The target is the DNA/RNA-binding protein Alba-like domain-containing protein from Picocystis salinarum.

Target sequence: MALANDEAAKAGSNRIQVSNTKKPLFFYVNLSKKFLQAHDEVELSALGMAISSVVTVAEILKNQGYAVEKKIETSTVEVDGEMKNKPKQKAKLVIILGKSDKFDELMAAKDEETTK

Starting nanobody, numbered sequentially along the chain: QVQLQESGGGLVQAGGSLRLSCAASGRTDRIGSMGWFRKAPGKEREFVAAIALSIGMTYYADSVKGRFAFSRDNAKNTVYLQMNSLKPEDTAVYYCVASDYFLFDPDSEGEDTYWGQGTQVTVSS

Backbone model:
């Protein structure tokens, strides 16, 4: 069934926030490939210490040939975090990746191989 | 603003089953993921299960794979967690979480992340 309206069509966004803690980077690499397949673009974001991880995920996708870099943006955001009136500021990085010219070919080859 | 309402918690004997529900209301058109986390006394908050809505994939913590089943009803903006073969170790407050992003780790002060109030699940031996 098609979505009910244009606003509902955005309910499955193409945005992933990469965290620095519990998941291996290849989890995010594989998730990004699925988002690229579904949306043609994927937005990866990270705050603070997770920024190095999101850069690594993006570079893996580019070096494997799946993605091309469309945009990189930096900003500073304020987050509510801690009690006691100390506002926290965190650096934020957003990377927008699109499918490479080889994306469909590479995904088809992966499907024919065994996992690993 | 997104409001989450959980239900379905309770007391059950080991080996039993419970079904948790979480209904989302408000500005739900921007939600990219929904899921469940749990917090047991003396332990850190733990990921249980989640769905990436745009790709329709569900993910489970290793500790619950094969016993818990995540599902959703898109028409009702509701997700469910069917919990089977419950163990005392599953005793925790279970929280529904929604986010504009796909997140596995809400320990950060993540933007646009919404939490329910929690529902207690107690599994007796």
């Amino acid at each position: 069934m098609a979505l009910a309206n244009d606003e509902a069509a955005k309910a499955g966004s193409n945005r992933i926030q990469v965290s620095n803690t519990k998941k291996p980077l290849f989890f995010y690499v594989n998730l990004s490939k699925k988002f690229l397949q579904a949306h043609d673009e994927v937005e990866l974001s990270a705050l603070g210490m997770a920024i190095s991880s999101v850069v690594t995920v993006a570079e893996i996708l580019k070096n494997q040939g799946y993605a091309v870099e469309k945009k990189i943006e930096t900003s500073t955001v304020e987050v509510d975090g801690e009690m006691k009136n100390k506002p926290k500021q965190k650096a934020k990085l957003v990377i927008i990746l699109g499918k490479s010219d080889k994306f469909d070919e590479l995904m088809a080859a992966k499907d024919e191989e065994t996992t690993k | 603003q997104v409001q989450l309402q959980e239900s379905g918690g309770g007391l059950v004997q080991a080996g039993g089953s419970l079904r948790l529900s979480c209904a989302a209301s408000g500005r739900t058109d921007r939600i990219g993921s929904m899921g469940w986390f749990r917090k047991a006394p003396g332990k850190e908050r733990e990921f249980v299960a989640a769905i990436a809505l745009s790709i329709g994939m569900t993910y489970y913590a290793d500790s619950v794979k094969g016993r818990f089943a995540f599902s959703r009803d898109n028409a009702k903006n509701t997700v469910y967690l069917q919990m089977n073969s419950l163990k005392p170790e599953d005793t925790a407050v279970y929280y529904c979480v929604a986010s504009d992003y796909f997140l596995f780790d809400p320990d950060s002060e993540g933007e646009d992340t919404y939490w329910g109030q929690g529902t207690q699940v107690t599994v007796s031996s």

All structures and outcomes described here come from computational predictions of the complex and its interface, and none has been measured.

What does Ile31Tyr do to the starting design? Ile31 lies in the binder's CDR1 loop and has no consistent contact with the target.

The modelled interface stays about the same, so the starting design remains the running best. The tyrosine only grazes Gly12 and Ser13 in a target loop, while the binder's Phe102 loses its packing against target Phe27. A larger side chain seems to gain little merely by reaching the target's surface.

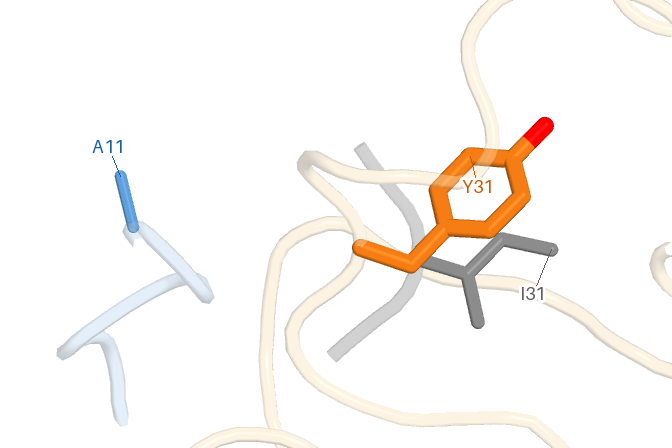
Ile31Tyr is shown near target Ala11, with the old side chain in gray, the new one in orange and the target in blue. The close-ups each come from a single predicted structure, whose polar contacts are dashed; only those that persist from model to model count as bonds in the text.

What happens when two CDR3 positions change together in Tyr101Arg/Glu111Gln? The binder's Tyr101 hydrogen bonds to Arg15 and Lys92 and lies against Arg15 and Gln17, all on target strands. Its Glu111 makes no lasting contact.

The modelled interface improves, and this variant becomes the running best. Arg101 keeps the packing against target Arg15 and Gln17 and hydrogen bonds to Ser45, while Gln111 now supplies a hydrogen bond to target Lys92. The arginine also brings positive charge close to Arg15 and Lys92, a cost that the new polar contacts may outweigh. Because the substitutions arrive together, neither can be credited alone.

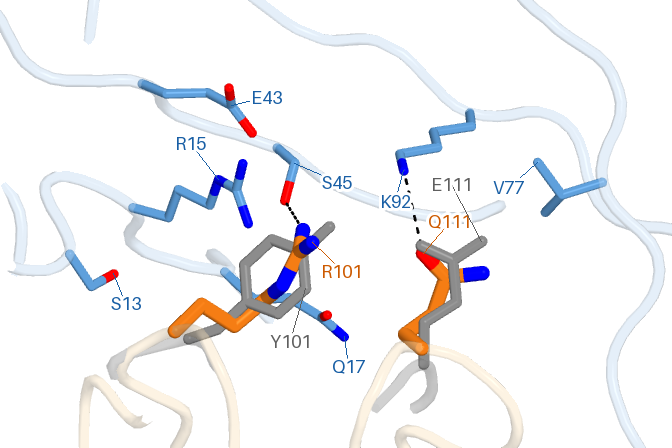
Tyr101Arg/Glu111Gln is shown with target Ser13, Arg15, Gln17, Glu43, Ser45, Val77 and Lys92.

How does Met57Trp fare? In the binder's CDR2, Met57 rests against Lys34 on a target helix.

This substitution improves the modelled interface and is carried forward. Trp57 retains the contact with Lys34 and extends to Phe27 and Leu31 on the same helical face. Nearby, the binder's Tyr59 gains packing and a hydrogen bond with target Lys23, and binder Lys65 no longer sits close to that like charge. The broad indole ring probably covers this largely hydrophobic patch more fully than a slender methionine can.

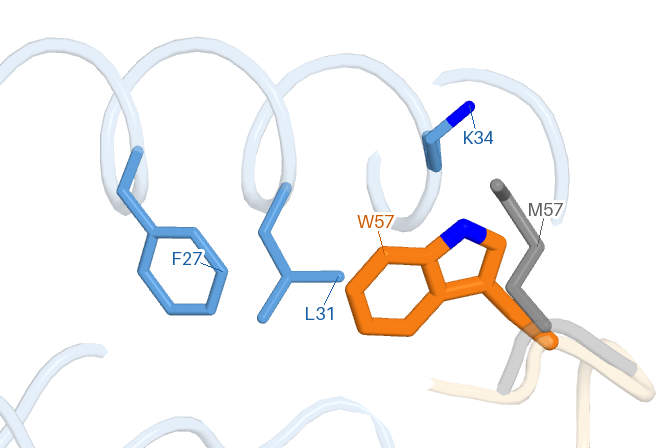
Met57Trp is shown beside target Phe27, Leu31 and Lys34.

What follows from Ser54Leu, also in CDR2? The binder's Ser54 sits against target Gly12 and hydrogen bonds to both His39 and the backbone of Ser13.

The modelled interface deteriorates sharply, and the running best keeps its serine. The variant cannot be placed reliably on the target, so there are no new contacts to describe. Leucine removes the hydroxyl and adds bulk, and either change could disturb a closely fitted polar site.

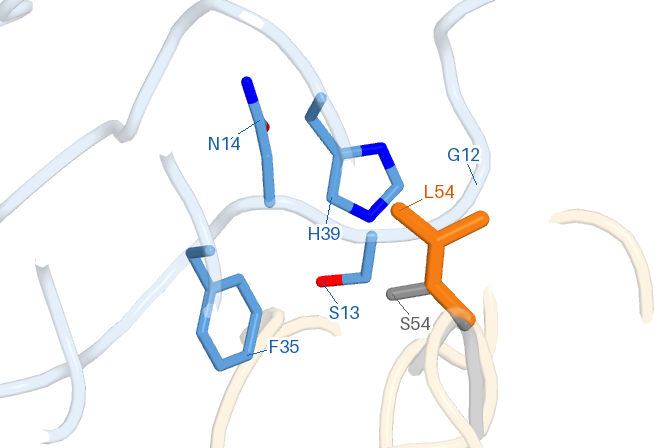
Ser54Leu is overlaid on the running best's pose, with target Gly12, Ser13, Asn14, Phe35 and His39.

What is the effect of Ser108Phe in CDR3? The binder's Ser108 makes only glancing contact with target Gln17.

The modelled interface is essentially unchanged, and the substitution is not kept. Despite its size, Phe108 also just brushes Gln17. The binder's Asp105 gains hydrogen bonds to target Ser19 and Thr21, but these bring no clear overall benefit. The ring apparently finds no surface to settle against.

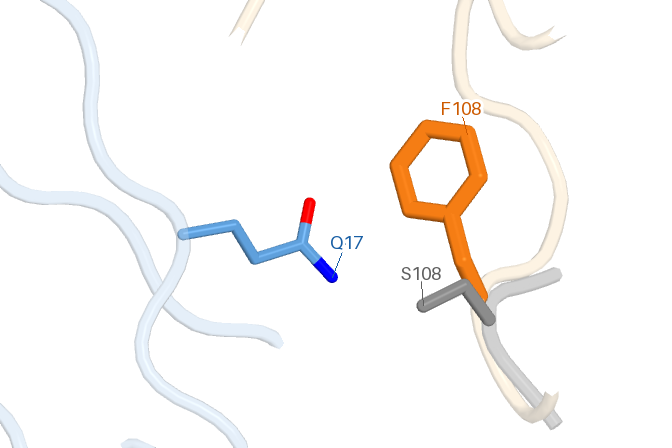
Ser108Phe is shown with target Gln17.

How does the design respond to Gly32Lys? Gly32, in the binder's CDR1, lightly touches target Ser13.

There is a large deterioration in the modelled interface, and the running best stands. The prediction gives no dependable arrangement of the two proteins. Glycine needs little room and allows backbone shapes that other residues resist, so losing it may distort or crowd the loop. The added positive charge could also contribute.

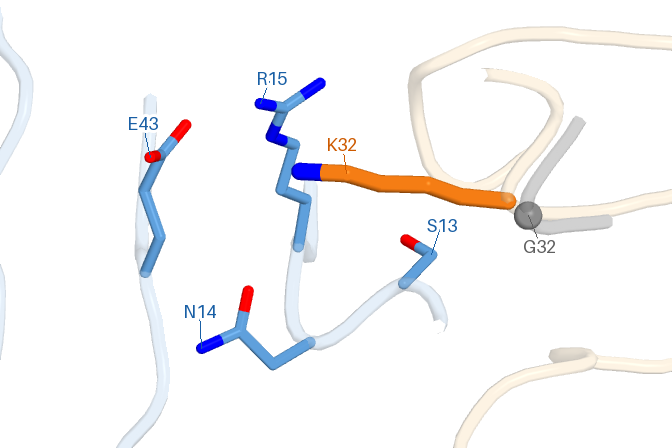
Gly32Lys is overlaid on the running best's pose, with target Ser13, Asn14, Arg15 and Glu43.

What does Ser54Ala do? The residue replaced is again the CDR2 serine that lies against target Gly12 and hydrogen bonds to His39 and the Ser13 backbone.

The modelled interface deteriorates severely, so serine stays. This variant also lacks a trustworthy placement on the target. Alanine is essentially serine without its hydroxyl, which means excess bulk cannot explain both this result and the one for leucine. Loss of the hydroxyl's hydrogen bonding is the likelier common cause.

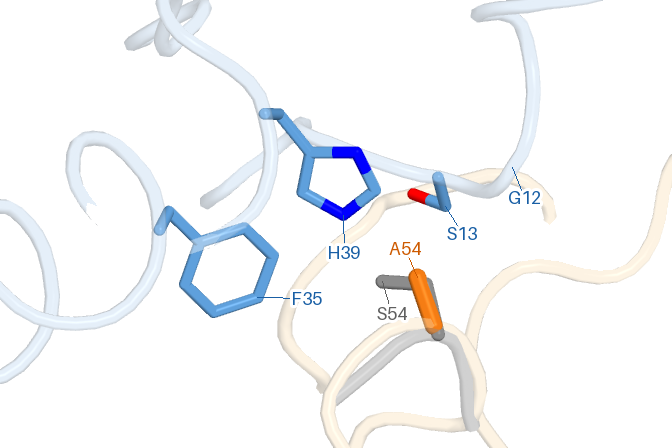
Ser54Ala is overlaid on the running best's pose, with target Gly12, Ser13, Phe35 and His39.

What comes of reversing a CDR3 charge with Arg101Asp? In the running best, Arg101 lies along target Arg15 and Gln17, hydrogen bonds to Gln17 and sits near the positively charged Lys92.

The modelled interface deteriorates greatly, and Arg101 is retained. No reliable binding geometry emerges, although an acid might seem a natural partner for the target's arginine and lysine. Both tyrosine and arginine at this position are long enough to lie across the strand surface. Aspartate is probably too short to do so, suggesting that reach and packing matter more here than simple charge matching.

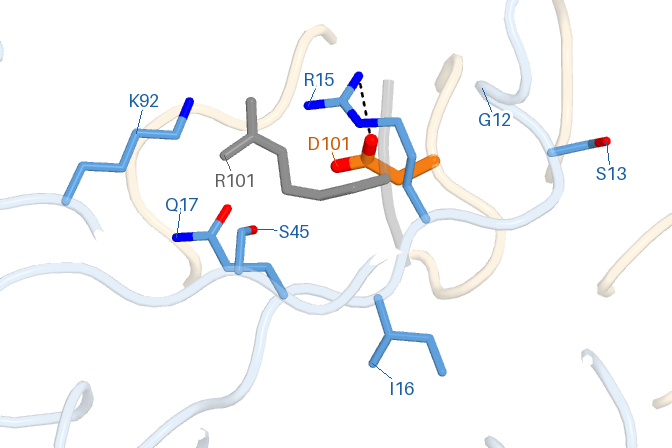
Arg101Asp is shown with target Gly12, Ser13, Arg15, Ile16, Gln17, Ser45 and Lys92.

How does an aromatic ring in CDR1 fare with Gly32Tyr? The binder's glycine has only its faint contact with target Ser13.

The modelled interface deteriorates, and the variant is set aside. Tyr32 does make new contacts, hydrogen bonding to the backbone of target Ala11 and resting against Gly12 and Ser13, so its contacts do not explain the loss. They may partly offset a cost of replacing glycine, which would fit a milder decline than with lysine.

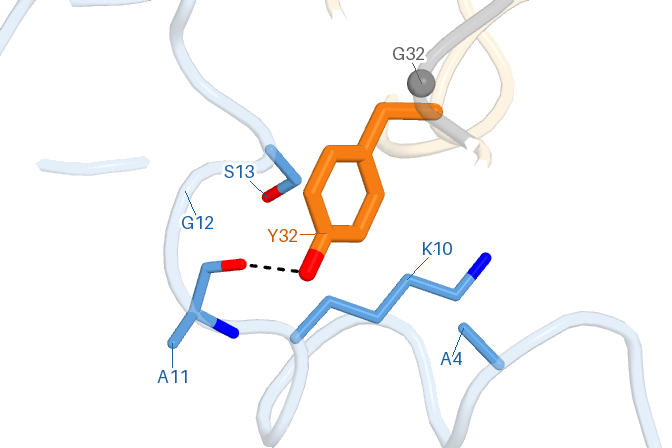
Gly32Tyr is shown with target Ala4, Lys10, Ala11, Gly12 and Ser13.

What happens with Gly32Leu/Ser108Glu, which alters CDR1 and CDR3 at once? The binder's Gly32 and Ser108 only skim target Ser13 and Gln17, respectively.

With this pair the modelled interface deteriorates steeply, and neither substitution is carried forward. The predicted complex is too uncertain for its contacts to be read. The leucine is a reasonable suspect, since lysine and tyrosine at position 32 also do harm. However, Ser108Glu has not been tested alone and may share the responsibility.

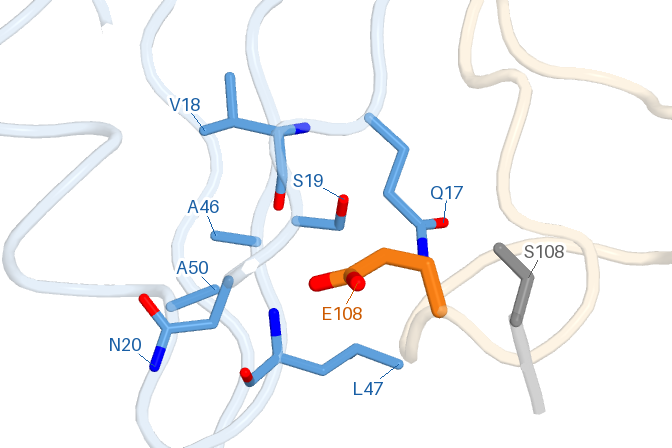
The Ser108Glu substitution is overlaid on the running best's pose, with target residues including Gln17, Ser19 and Leu47.

What does Ser108Asn do on its own? This CDR3 serine lies at the edge of contact with target Gln17.

The modelled interface holds about level, leaving the running best as it is. Asn108 has no persistent contact with the target. Together with the phenylalanine result, this suggests that the side chain at position 108 contributes little in this design.

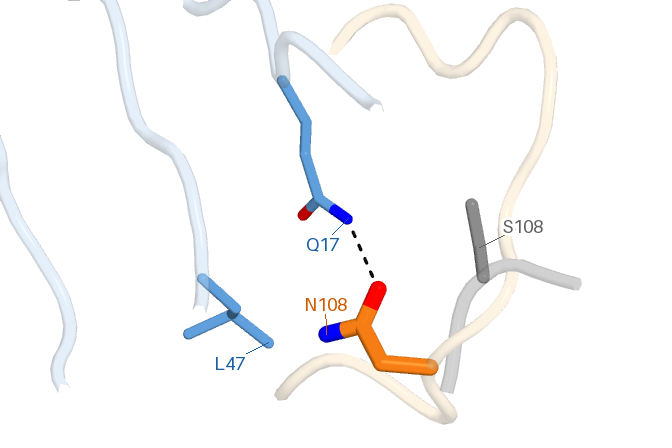
Ser108Asn is shown with target Gln17 and Leu47.

How does Phe104Ile affect the design? In the running best, this CDR3 phenylalanine leans on Lys23 in a target loop.

The modelled interface improves, making this the new running best. Ile104 contacts both Lys23 and the helix residue Phe27 of the target, and the binder's Arg101 gains a salt bridge with target Glu43. A compact, branched hydrophobic side chain may fit better between loop and helix, letting the rest of CDR3 settle. The nearness of Glu43 also offers another possible reason for the poor showing of aspartate at position 101.

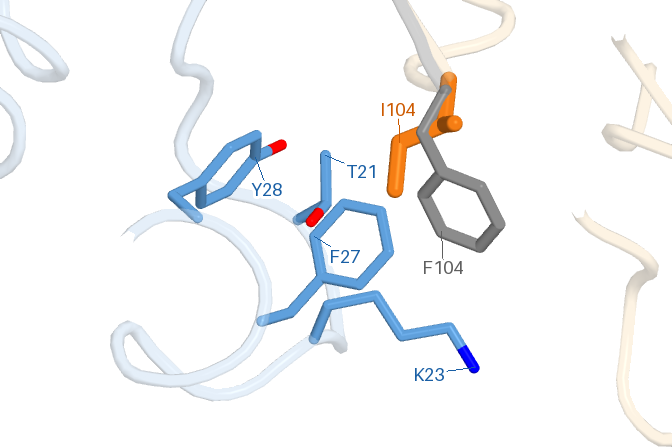
Phe104Ile is shown with target Thr21, Lys23, Phe27 and Tyr28.

What does Ser54Leu do now that Ile104 is in place? Here the binder's Ser54 rests against target Ser13 and hydrogen bonds to its backbone and to His39.

Once again the modelled interface deteriorates sharply, and the substitution is dropped. As before, the prediction finds no convincing position for the binder. The gain in CDR3 apparently cannot make up for losing the serine's hydrogen bonds in CDR2.

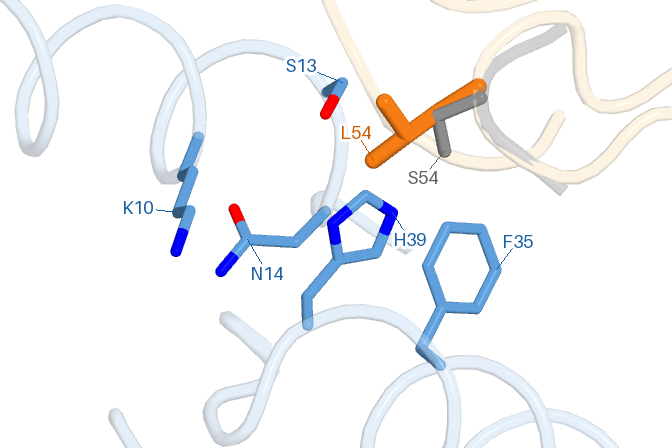
Ser54Leu is overlaid on the running best's pose, with target Lys10, Ser13, Asn14, Phe35 and His39.

What is the result of Asp29Phe? Asp29 sits in the binder's CDR1 without any regular partner on the target.

Little changes in the modelled interface, and the running best keeps Asp29. Phe29 makes no stable contact either. Even this large change in chemistry seems to matter little at a position that does not engage the target.

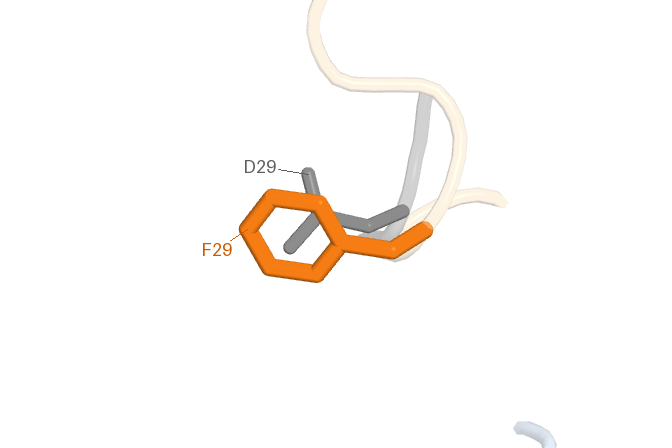
Asp29Phe is shown with no target residue close enough to be drawn.

How does Gly110Lys fare in CDR3? The binder's Gly110 has just a marginal contact with target Gln17.

The modelled interface improves, and the variant becomes the running best. Lys110 forms a backbone-to-backbone hydrogen bond with target Glu78 and lies against Glu78 and Val79 on a strand. Elsewhere, binder Leu103 gains packing against target Gln17. The framework residue Arg45 hydrogen bonds to the backbone of target Asp80, though it also approaches the like charge of Lys84. Replacing this flexible glycine may help CDR3 pair with the strand, and lysine plausibly suits the acidic surroundings, although it forms no salt bridge.

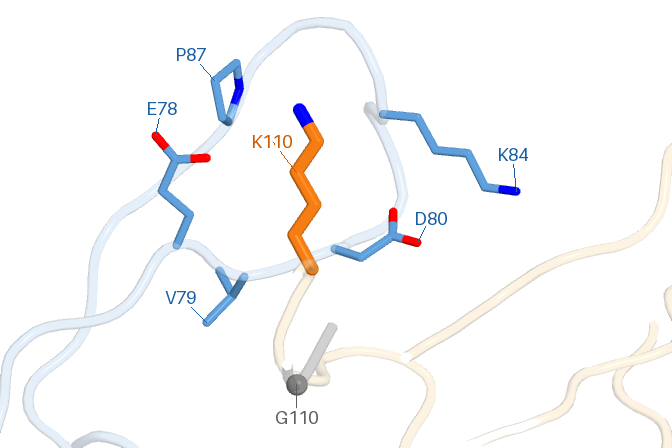
Gly110Lys is shown with the previous binder overlaid on the new pose, beside target Glu78, Val79, Asp80, Lys84 and Pro87.

The best design overall carries Met57Trp/Tyr101Arg/Phe104Ile/Gly110Lys/Glu111Gln. Its modelled interface improves greatly on that of the starting design and is predicted with confidence.

Final sequence: QVQLQESGGGLVQAGGSLRLSCAASGRTDRIGSMGWFRKAPGKEREFVAAIALSIGWTYYADSVKGRFAFSRDNAKNTVYLQMNSLKPEDTAVYYCVASDRFLIDPDSEKQDTYWGQGTQVTVSS

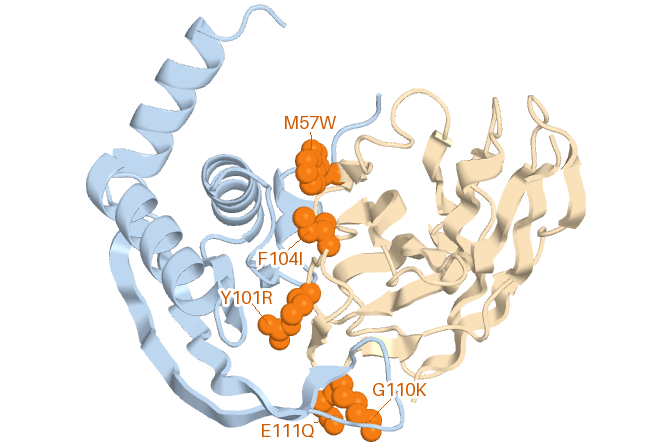
The whole final complex is shown with the target in pale blue, the binder in pale orange and the side chains that differ from the start as orange spheres.

Against this target, the predictions favor a binder that covers the helical face with hydrophobic side chains and meets the strands with hydrogen bonds and salt bridges. On the helix, a broad aromatic at binder position 57 spans target Phe27, Leu31 and Lys34, flanked by binder Tyr59 on Phe27 and by Ala52 and Ile55 on Phe35. Position 54 is best left as serine, small and able to hydrogen bond to target His39 and the Ser13 backbone. Isoleucine is preferred to phenylalanine at 104, although its direct contacts do not persist in the final model.

Along the strands, the predictions favor a long side chain at binder position 101, where arginine lies across target Arg15 and Gln17 and reaches Glu43 and Ser45. Its advantage over tyrosine is seen only together with Gln111. Backbone pairing ties binder Phe102 to target Arg15 and Gln17, binder Ser108 to Asp80, and binder Lys110 to Glu78, with lysine favored over glycine at 110. Around these, the binder's Asp62, Asp100, Asp107 and Glu109 form salt bridges with target Lys23, Arg15, Lys90 and Lys92, respectively, though no variant tests them.

The predictions argue against removing the hydroxyl at binder position 54, placing a short acid at 101 or replacing Gly32, even with a residue that adds contacts. They show no clear benefit from aromatic bulk at 29, 31 or 108, where the new rings meet the target faintly or not at all.